Mutating a minibinder against an Aquimarina DUF3887 protein

The starting design is a 76-residue minibinder that lays its first strand and its helix against a DUF3887 domain-containing protein from Aquimarina.

Target sequence: MKHTLILLFSTVLSMTITAQEADAYKKVTTSFTEHFNQQDAAAIFELYTPETQNDITKEGVAAFVKGCYSQFGKLTQTEFQNTSGKVHTYTATFEKASLSMELLLDDQDKIISIQFDQL

Starting binder sequence: EADVPLVFKDLKTGASYVLEQERDPDDPNKVRIRVYRKKDGKSELLGEHLLDDTPDSPLPMDIIKIAREYREKYVQ

Modelled complex:
């Protein structure tokens, strides 16, 4: 009686899911940084979806940007951290503070949502 | 009457959440933040907050915290 023990070594190929920053998001965060540091509220306003542009105003963008610039200083770096679905999370480093930043774009690379939080 | 650009959306319902800031006409050191839920062309006021806007109590961090509170309460 011969029993051949066949040890099936299933190598589980662990695919590491590496979060990657989409090119469109990198372009938008770069544009946002440039416009924020110039306090160019009209240019920031244009980054939003047409739908959101009906819900916000250039004056509101200007007031918020002026306030943030005064409190936090220039935005010196946005560092990509991870994704959750299409939401990209960044560390936004200002001269006087660092915040988390969450960004969601639509299919035309316009801002649906941008949020800041304490780290 | 100036809208804050910190917009967030509940993708399940399609509702958007917008903060409006208005300087108090009677006190230049105070700003009122109103939070609206917007859907299908309608706006519903969810809450209102009177905040200081002074060097010792700067406005932007308070606005960021309010946006987080409403995001946590109304968006899943």
């Amino acid at each position: 009686m011969k029993h051949t023990l066949i040890l099936l070594f299933s190598t589980v190929l662990s695919m590491t899911i590496t979060a990657q920053e989409a090119d469109a998001y990198k372009k938008v965060t770069t544009s946002f940084t440039e416009h924020f540091n110039q306090q160019d509220a009209a240019a920031i306003f244009e980054l939003y979806t047409p739908e959101t542009q009906n819900d916000i105003t250039k004056e509101g963008v200007a007031a918020f940007v002026k306030g943030c610039y005064s409190q936090f200083g220039k935005l010196t770096q946005t560092e990509f951290q991870n994704t959750s679905g299409k939401v990209h999370t960044y560390t936004a480093t200002f001269e006087k503070a660092s915040l988390s930043m969450e960004l969601l774009l639509d299919d035309q690379d316009k801002i649906i949502s941008i949020q800041f939080d304490q780290l | 009457e100036a809208d804050v650009p910190l917009v967030f959306k509940d993708l399940k319902t399609g509702a958007s959440y917008v903060l409006e800031q208005e300087r108090d006409p009677d006190d230049p050191n105070k700003v009122r933040i109103r939070v609206y839920r917007k859907k299908d062309g309608k706006s519903e006021l969810l809450g209102e907050h009177l905040l200081d806007d002074t060097p010792d109590s700067p406005l932007p961090m308070d606005i960021i915290k309010i946006a987080r509170e409403y995001r946590e309460k109304y968006v899943q």

The binder's strand makes backbone hydrogen bonds to target Y48, S113 and Q115, while its helix covers the target's aromatic F64, F72 and F116. These structures and all effects on binding are computed, not measured, and reflect a model's assessment of the interface. Each trial alters the template, meaning the best design so far.

Trial 1 makes K38->A/A67->M. Binder K38 forms a salt bridge with target D55, and A67, in the binder's helix, grazes target Q115. By the model, the variant is far less likely to bind. It cannot be placed reliably, so either the lost charge pair or crowding by methionine could be responsible.

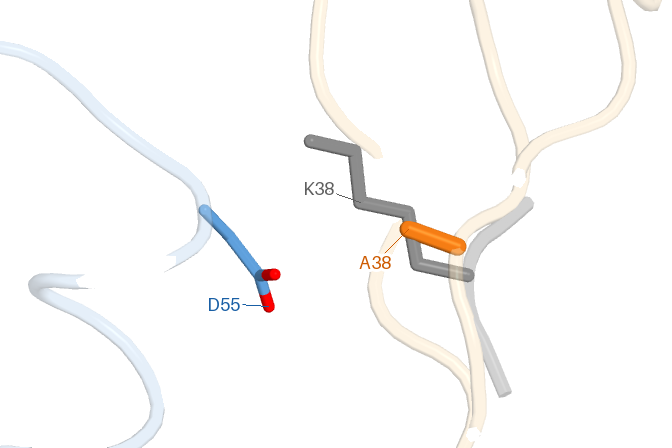
Binder K38->A beside target D55, with the old side chain gray, the new one orange and the target blue. Only one of the repeated predictions is pictured each time, with dashes for its possible hydrogen bonds; only those that persist from model to model count as bonds in the text.

Trial 2, V7->L/R71->A, changes a strand valine that touches target T52 and bonds through the backbone to S113 and Q115, and a helix arginine that engages target Q115 and D117. Predicted binding is reduced. Leucine keeps only T52 and alanine makes no lasting contact, so lost polar bonds at either site may explain the drop.

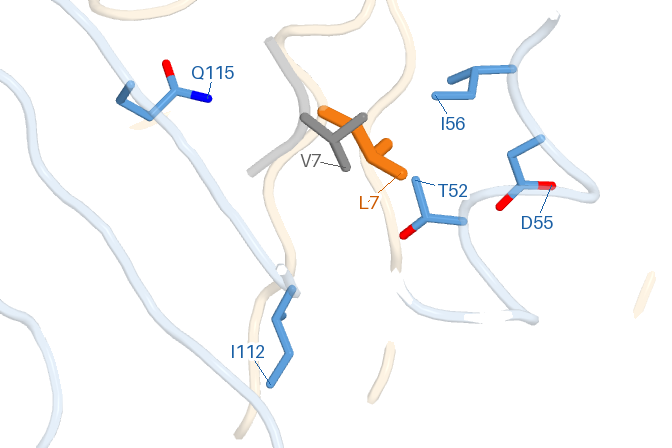
Binder V7->L near target T52, I112 and Q115.

Trial 3 tests P5->F, where the strand's proline rests on target Y48, V61 and F64. The mutation is predicted to strengthen binding and enters the template. Phenylalanine lies against target G60 and F64, and its neighbours rearrange: binder A2 bonds to target T57, and binder V4 moves from target F64 to I56. The glycine probably leaves room for a flat ring against the target helix.

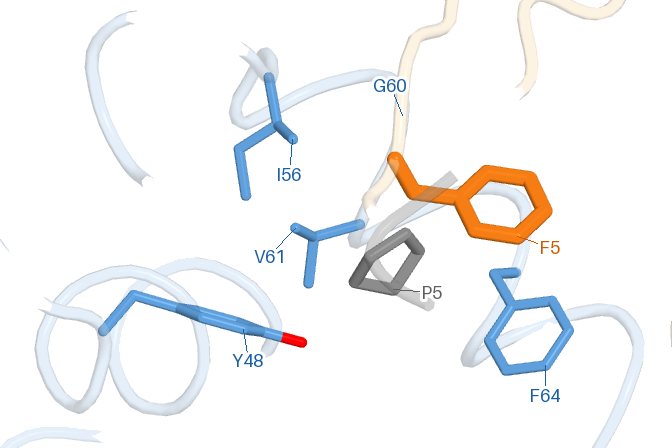
Binder P5->F among target Y48, G60, V61 and F64.

In trial 4, F5->W/K38->E enlarges that ring and reverses the charge of the lysine touching target D55. The pair is predicted to weaken binding. Tryptophan adds target A63, but glutamate hardly reaches D55. Repulsion between the acids is plausible, although the larger ring may also fit less well.

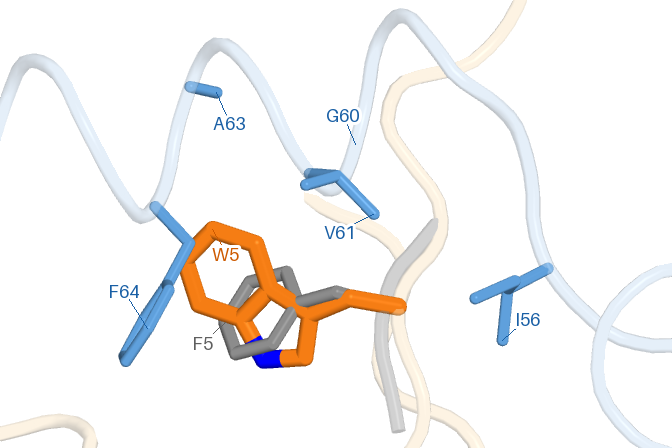
Binder F5->W against target G60, A63 and F64.

Trial 5 introduces A2->S/L6->V, at an alanine whose backbone bonds to target T57 and a strand leucine contacting target T52 and S113. This design is predicted to bind more weakly. Serine holds no stable contact and valine trades S113 for target I56, suggesting a less securely seated strand.

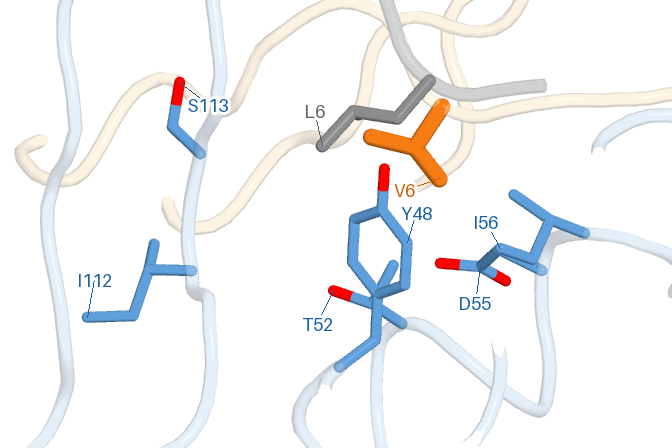
Binder L6->V near target T52, I56 and S113.

Trial 6 combines V4->I/P60->W. The valine pairs with the backbone of target T57 and touches I56, while the helix proline sits on target G67, C68, Q71 and F72. Predicted binding is improved, and both mutations carry forward. Isoleucine repeats valine's contacts, whereas tryptophan extends to target A63 and F64, and binder M61 and I64 now reach target L99. Broader hydrophobic burial by tryptophan is the likely reason, though it is not tested alone.

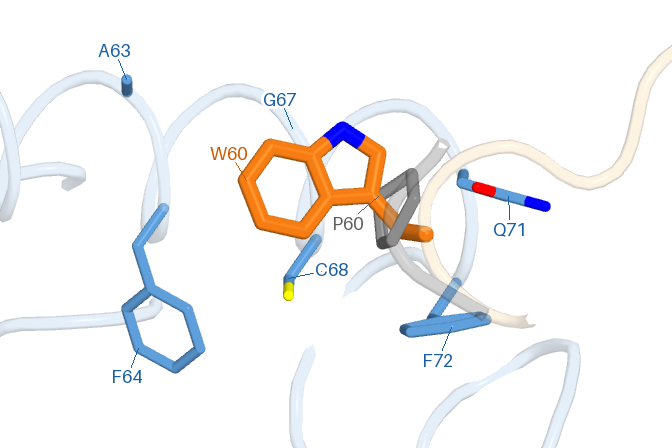
Binder P60->W with target A63, F64, G67, C68, Q71 and F72.

Trial 7, K9->E/R68->K, alters a strand lysine lying on target I112 and a helix arginine contacting target D117 and Q118. The model makes binding less likely. The new lysine forms a salt bridge with D117, while glutamate keeps I112 but approaches target E51, which may repel it.

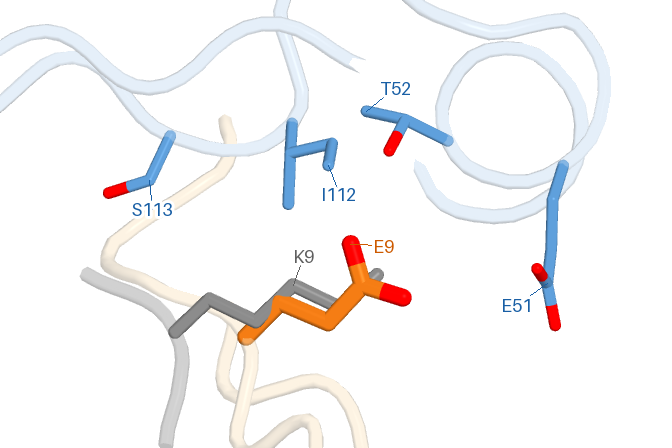
Binder K9->E near target E51 and I112.

In trial 8, I4->V/R71->K restores the valine beside target I56 and T57 and replaces an arginine that now engages target E102 and Q115. Predicted binding is essentially unchanged, and the template stays. Both replacements preserve these contacts, which suggests that isoleucine's extra carbon contributes little.

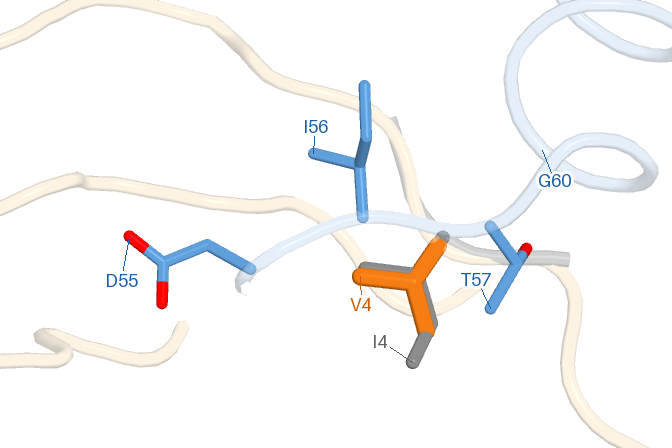
Binder I4->V beside target I56 and T57.

Trial 9 makes A2->V at the loop residue bonded to target T57. The variant is about as likely to bind, by the model, and is not adopted. The bond survives, presumably because it uses the binder's backbone.

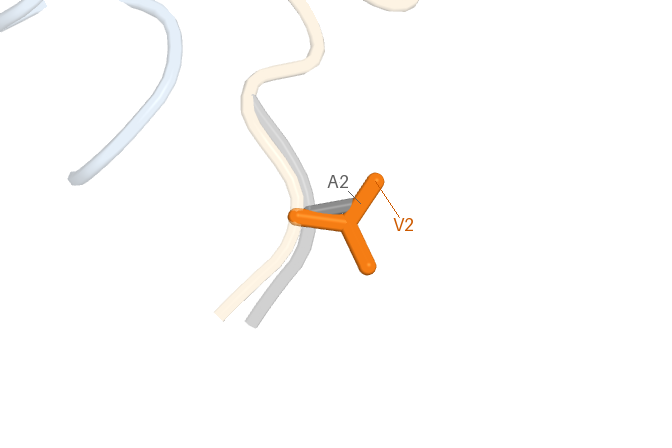
Binder A2->V, with no target residue near enough to be drawn.

Trial 10, E1->V/R71->N, removes a terminal acid close to target E59 and the arginine's charge opposite target E102. Predicted binding holds level, leaving the template in place. Valine rests on E59, and asparagine bonds to target Q115 but loses the salt bridge. Either that bridge is dispensable or relief of repulsion at the terminus offsets its loss.

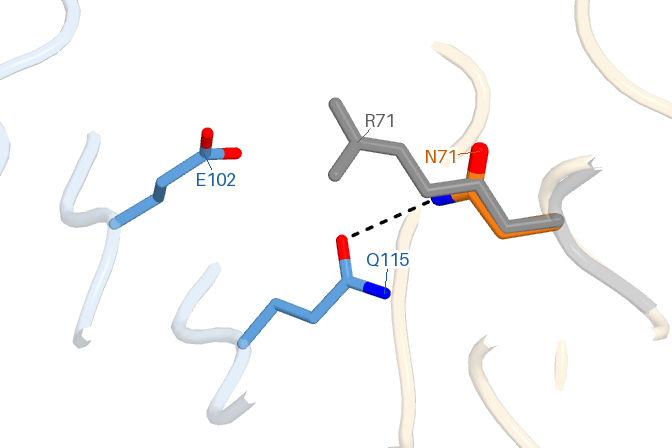
Binder R71->N with target E102 and Q115.

Trial 11 applies W60->Y/R71->M to the tryptophan spanning the target helix from A63 to F72 and the arginine at target E102 and Q115. Together they are predicted to diminish binding. Tyrosine exchanges packing on A63 for a hydrogen bond to its backbone, and methionine touches Q115 without polar bonds. Less ring coverage or the missing Q115 hydrogen bond could account for this.

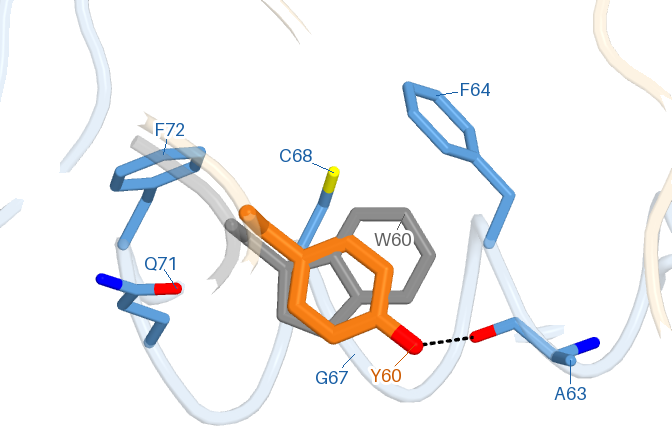
Binder W60->Y against target A63, F64, G67 and F72.

Trial 12 changes two loop residues with L11->N/S57->I. The leucine contacts target L104, and the serine only brushes target Q71. Predicted binding is sharply reduced. Asparagine bonds instead to the backbone of target N54, isoleucine gains nothing, and binder D3 and I4 lose some packing. Removing a hydrophobic anchor may let the strand shift.

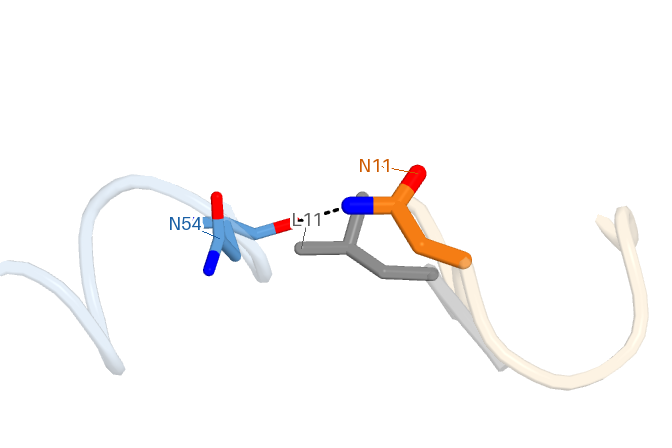
Binder L11->N near target N54, with the old binder superimposed on the new pose.

Trial 13 makes K9->E alone, at the lysine on target I112. The design is predicted to bind much more weakly. Glutamate retains I112 and bonds to target T52, while contacts with target E59, L99 and Q118 are lost elsewhere. The local contacts do not explain so large a drop, though an acid probably suits the neighbourhood of target E51 poorly.

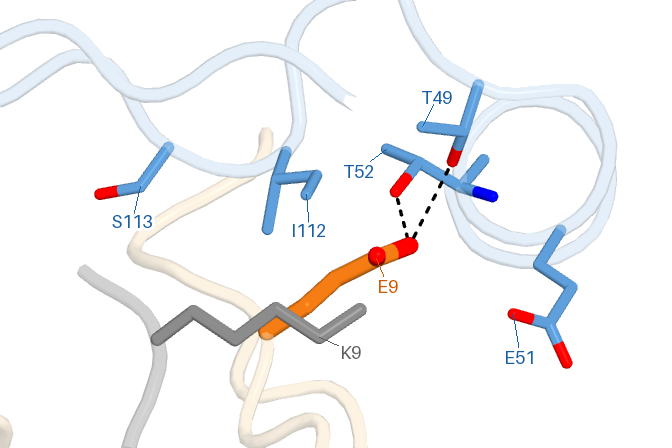
Binder K9->E among target E51, T52 and I112.

In trial 14, D3->E/K9->Y lengthens a strand acid touching target E59 and A63 and replaces the same lysine on target I112. The combination is predicted to boost binding and becomes the template. Glutamate keeps aspartate's partners, while tyrosine spreads over target L104, I112 and S113. A ring plausibly suits this largely nonpolar patch, but the two effects are not separated.

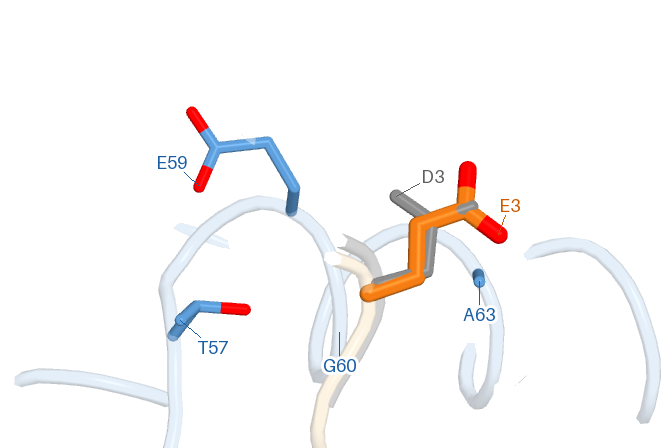
Binder D3->E beside target E59 and A63.

Trial 15, I4->L/P58->Y, changes the isoleucine on target I56 and T57 and a loop proline skimming target Q71. Predicted binding is much the same, so neither is kept. Leucine preserves the backbone pairing, and tyrosine meets target Q71 and F72, added contact that brings no evident benefit.

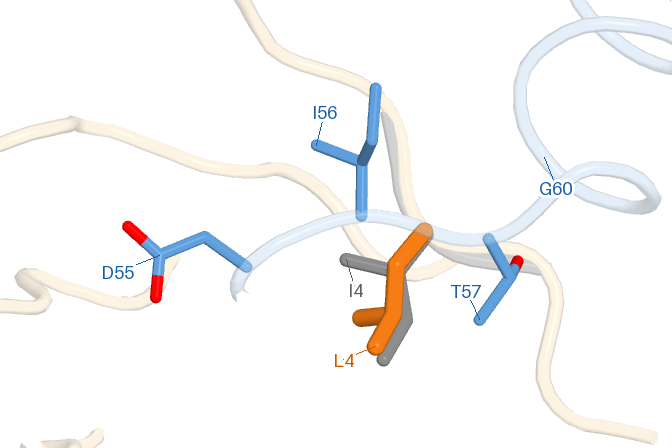
Binder I4->L next to target I56 and T57.

Trial 16 tests A2->P, again at the backbone bond to target T57. The model sees no real change in binding, and the template stands. Proline maintains the bond, consistent with a minor role for this side chain.

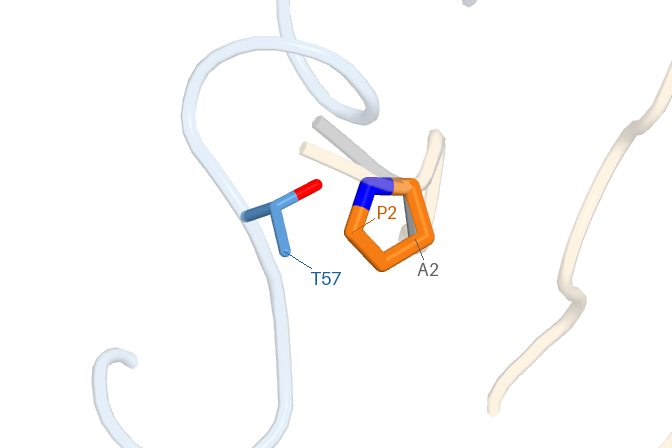
Binder A2->P beside target T57.

Trial 17 makes L6->I/R68->K, where leucine contacts target S113 and arginine pairs with target D117. The variant is predicted to bind more weakly. Lysine keeps the salt bridge, but isoleucine only grazes target Q115, and binder Y9 loses S113 too. As with valine in trial 5, branching near the backbone may fit poorly here, although the lysine could contribute.

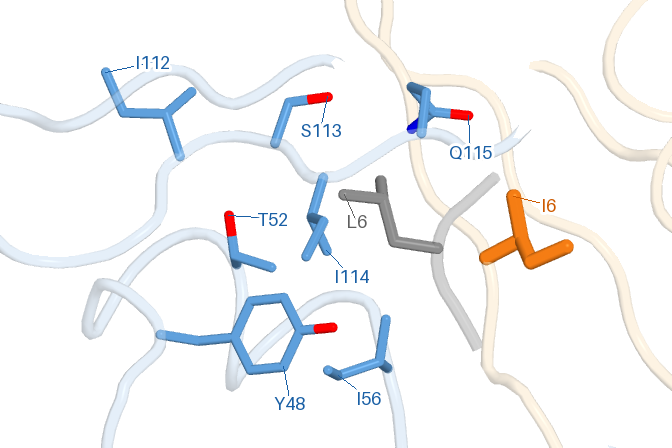
Binder L6->I near target Y48, S113 and Q115.

The best design is that of trial 14, carrying D3->E/V4->I/P5->F/K9->Y/P60->W. Its interface is modelled with confidence, and it is predicted to bind far more tightly than the start.

Final binder sequence: EAEIFLVFYDLKTGASYVLEQERDPDDPNKVRIRVYRKKDGKSELLGEHLLDDTPDSPLWMDIIKIAREYREKYVQ

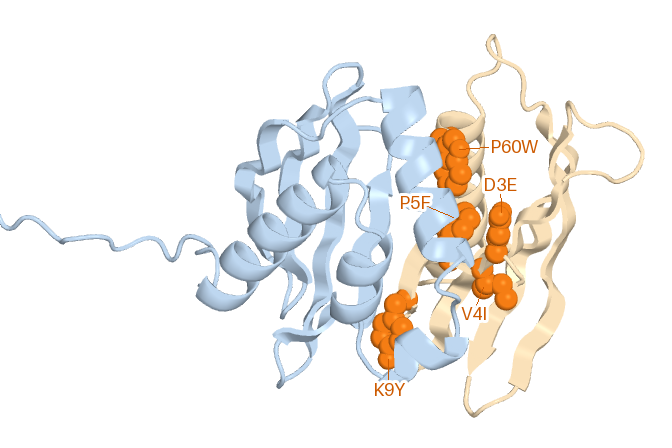
The final complex, with the target pale blue, the binder pale orange and side chains that differ from the start as orange spheres.

Against this target, the predictions favor aromatic side chains at three binder positions: phenylalanine at 5 on target G60 and F64, tyrosine at 9 on target L104 and I112, and tryptophan at 60 along the target helix from A63 to F72. Only the first is tested in isolation. Around these, they favor an aliphatic residue at binder position 4, pairing with the backbone of target T57, and leucines at binder positions 6 and 11. Binder M61 and I64, never varied, cover target F72 and L99.

At the polar edges, the favored designs keep binder K38 by target D55, binder R68 by target D117, and a hydrogen-bonding side chain at binder position 71 for target Q115. The predictions argue most directly against an acid at binder position 9. On the evidence of paired mutations, they also discourage removing or reversing the charge at binder position 38, valine or isoleucine at 6, and a polar residue at 11.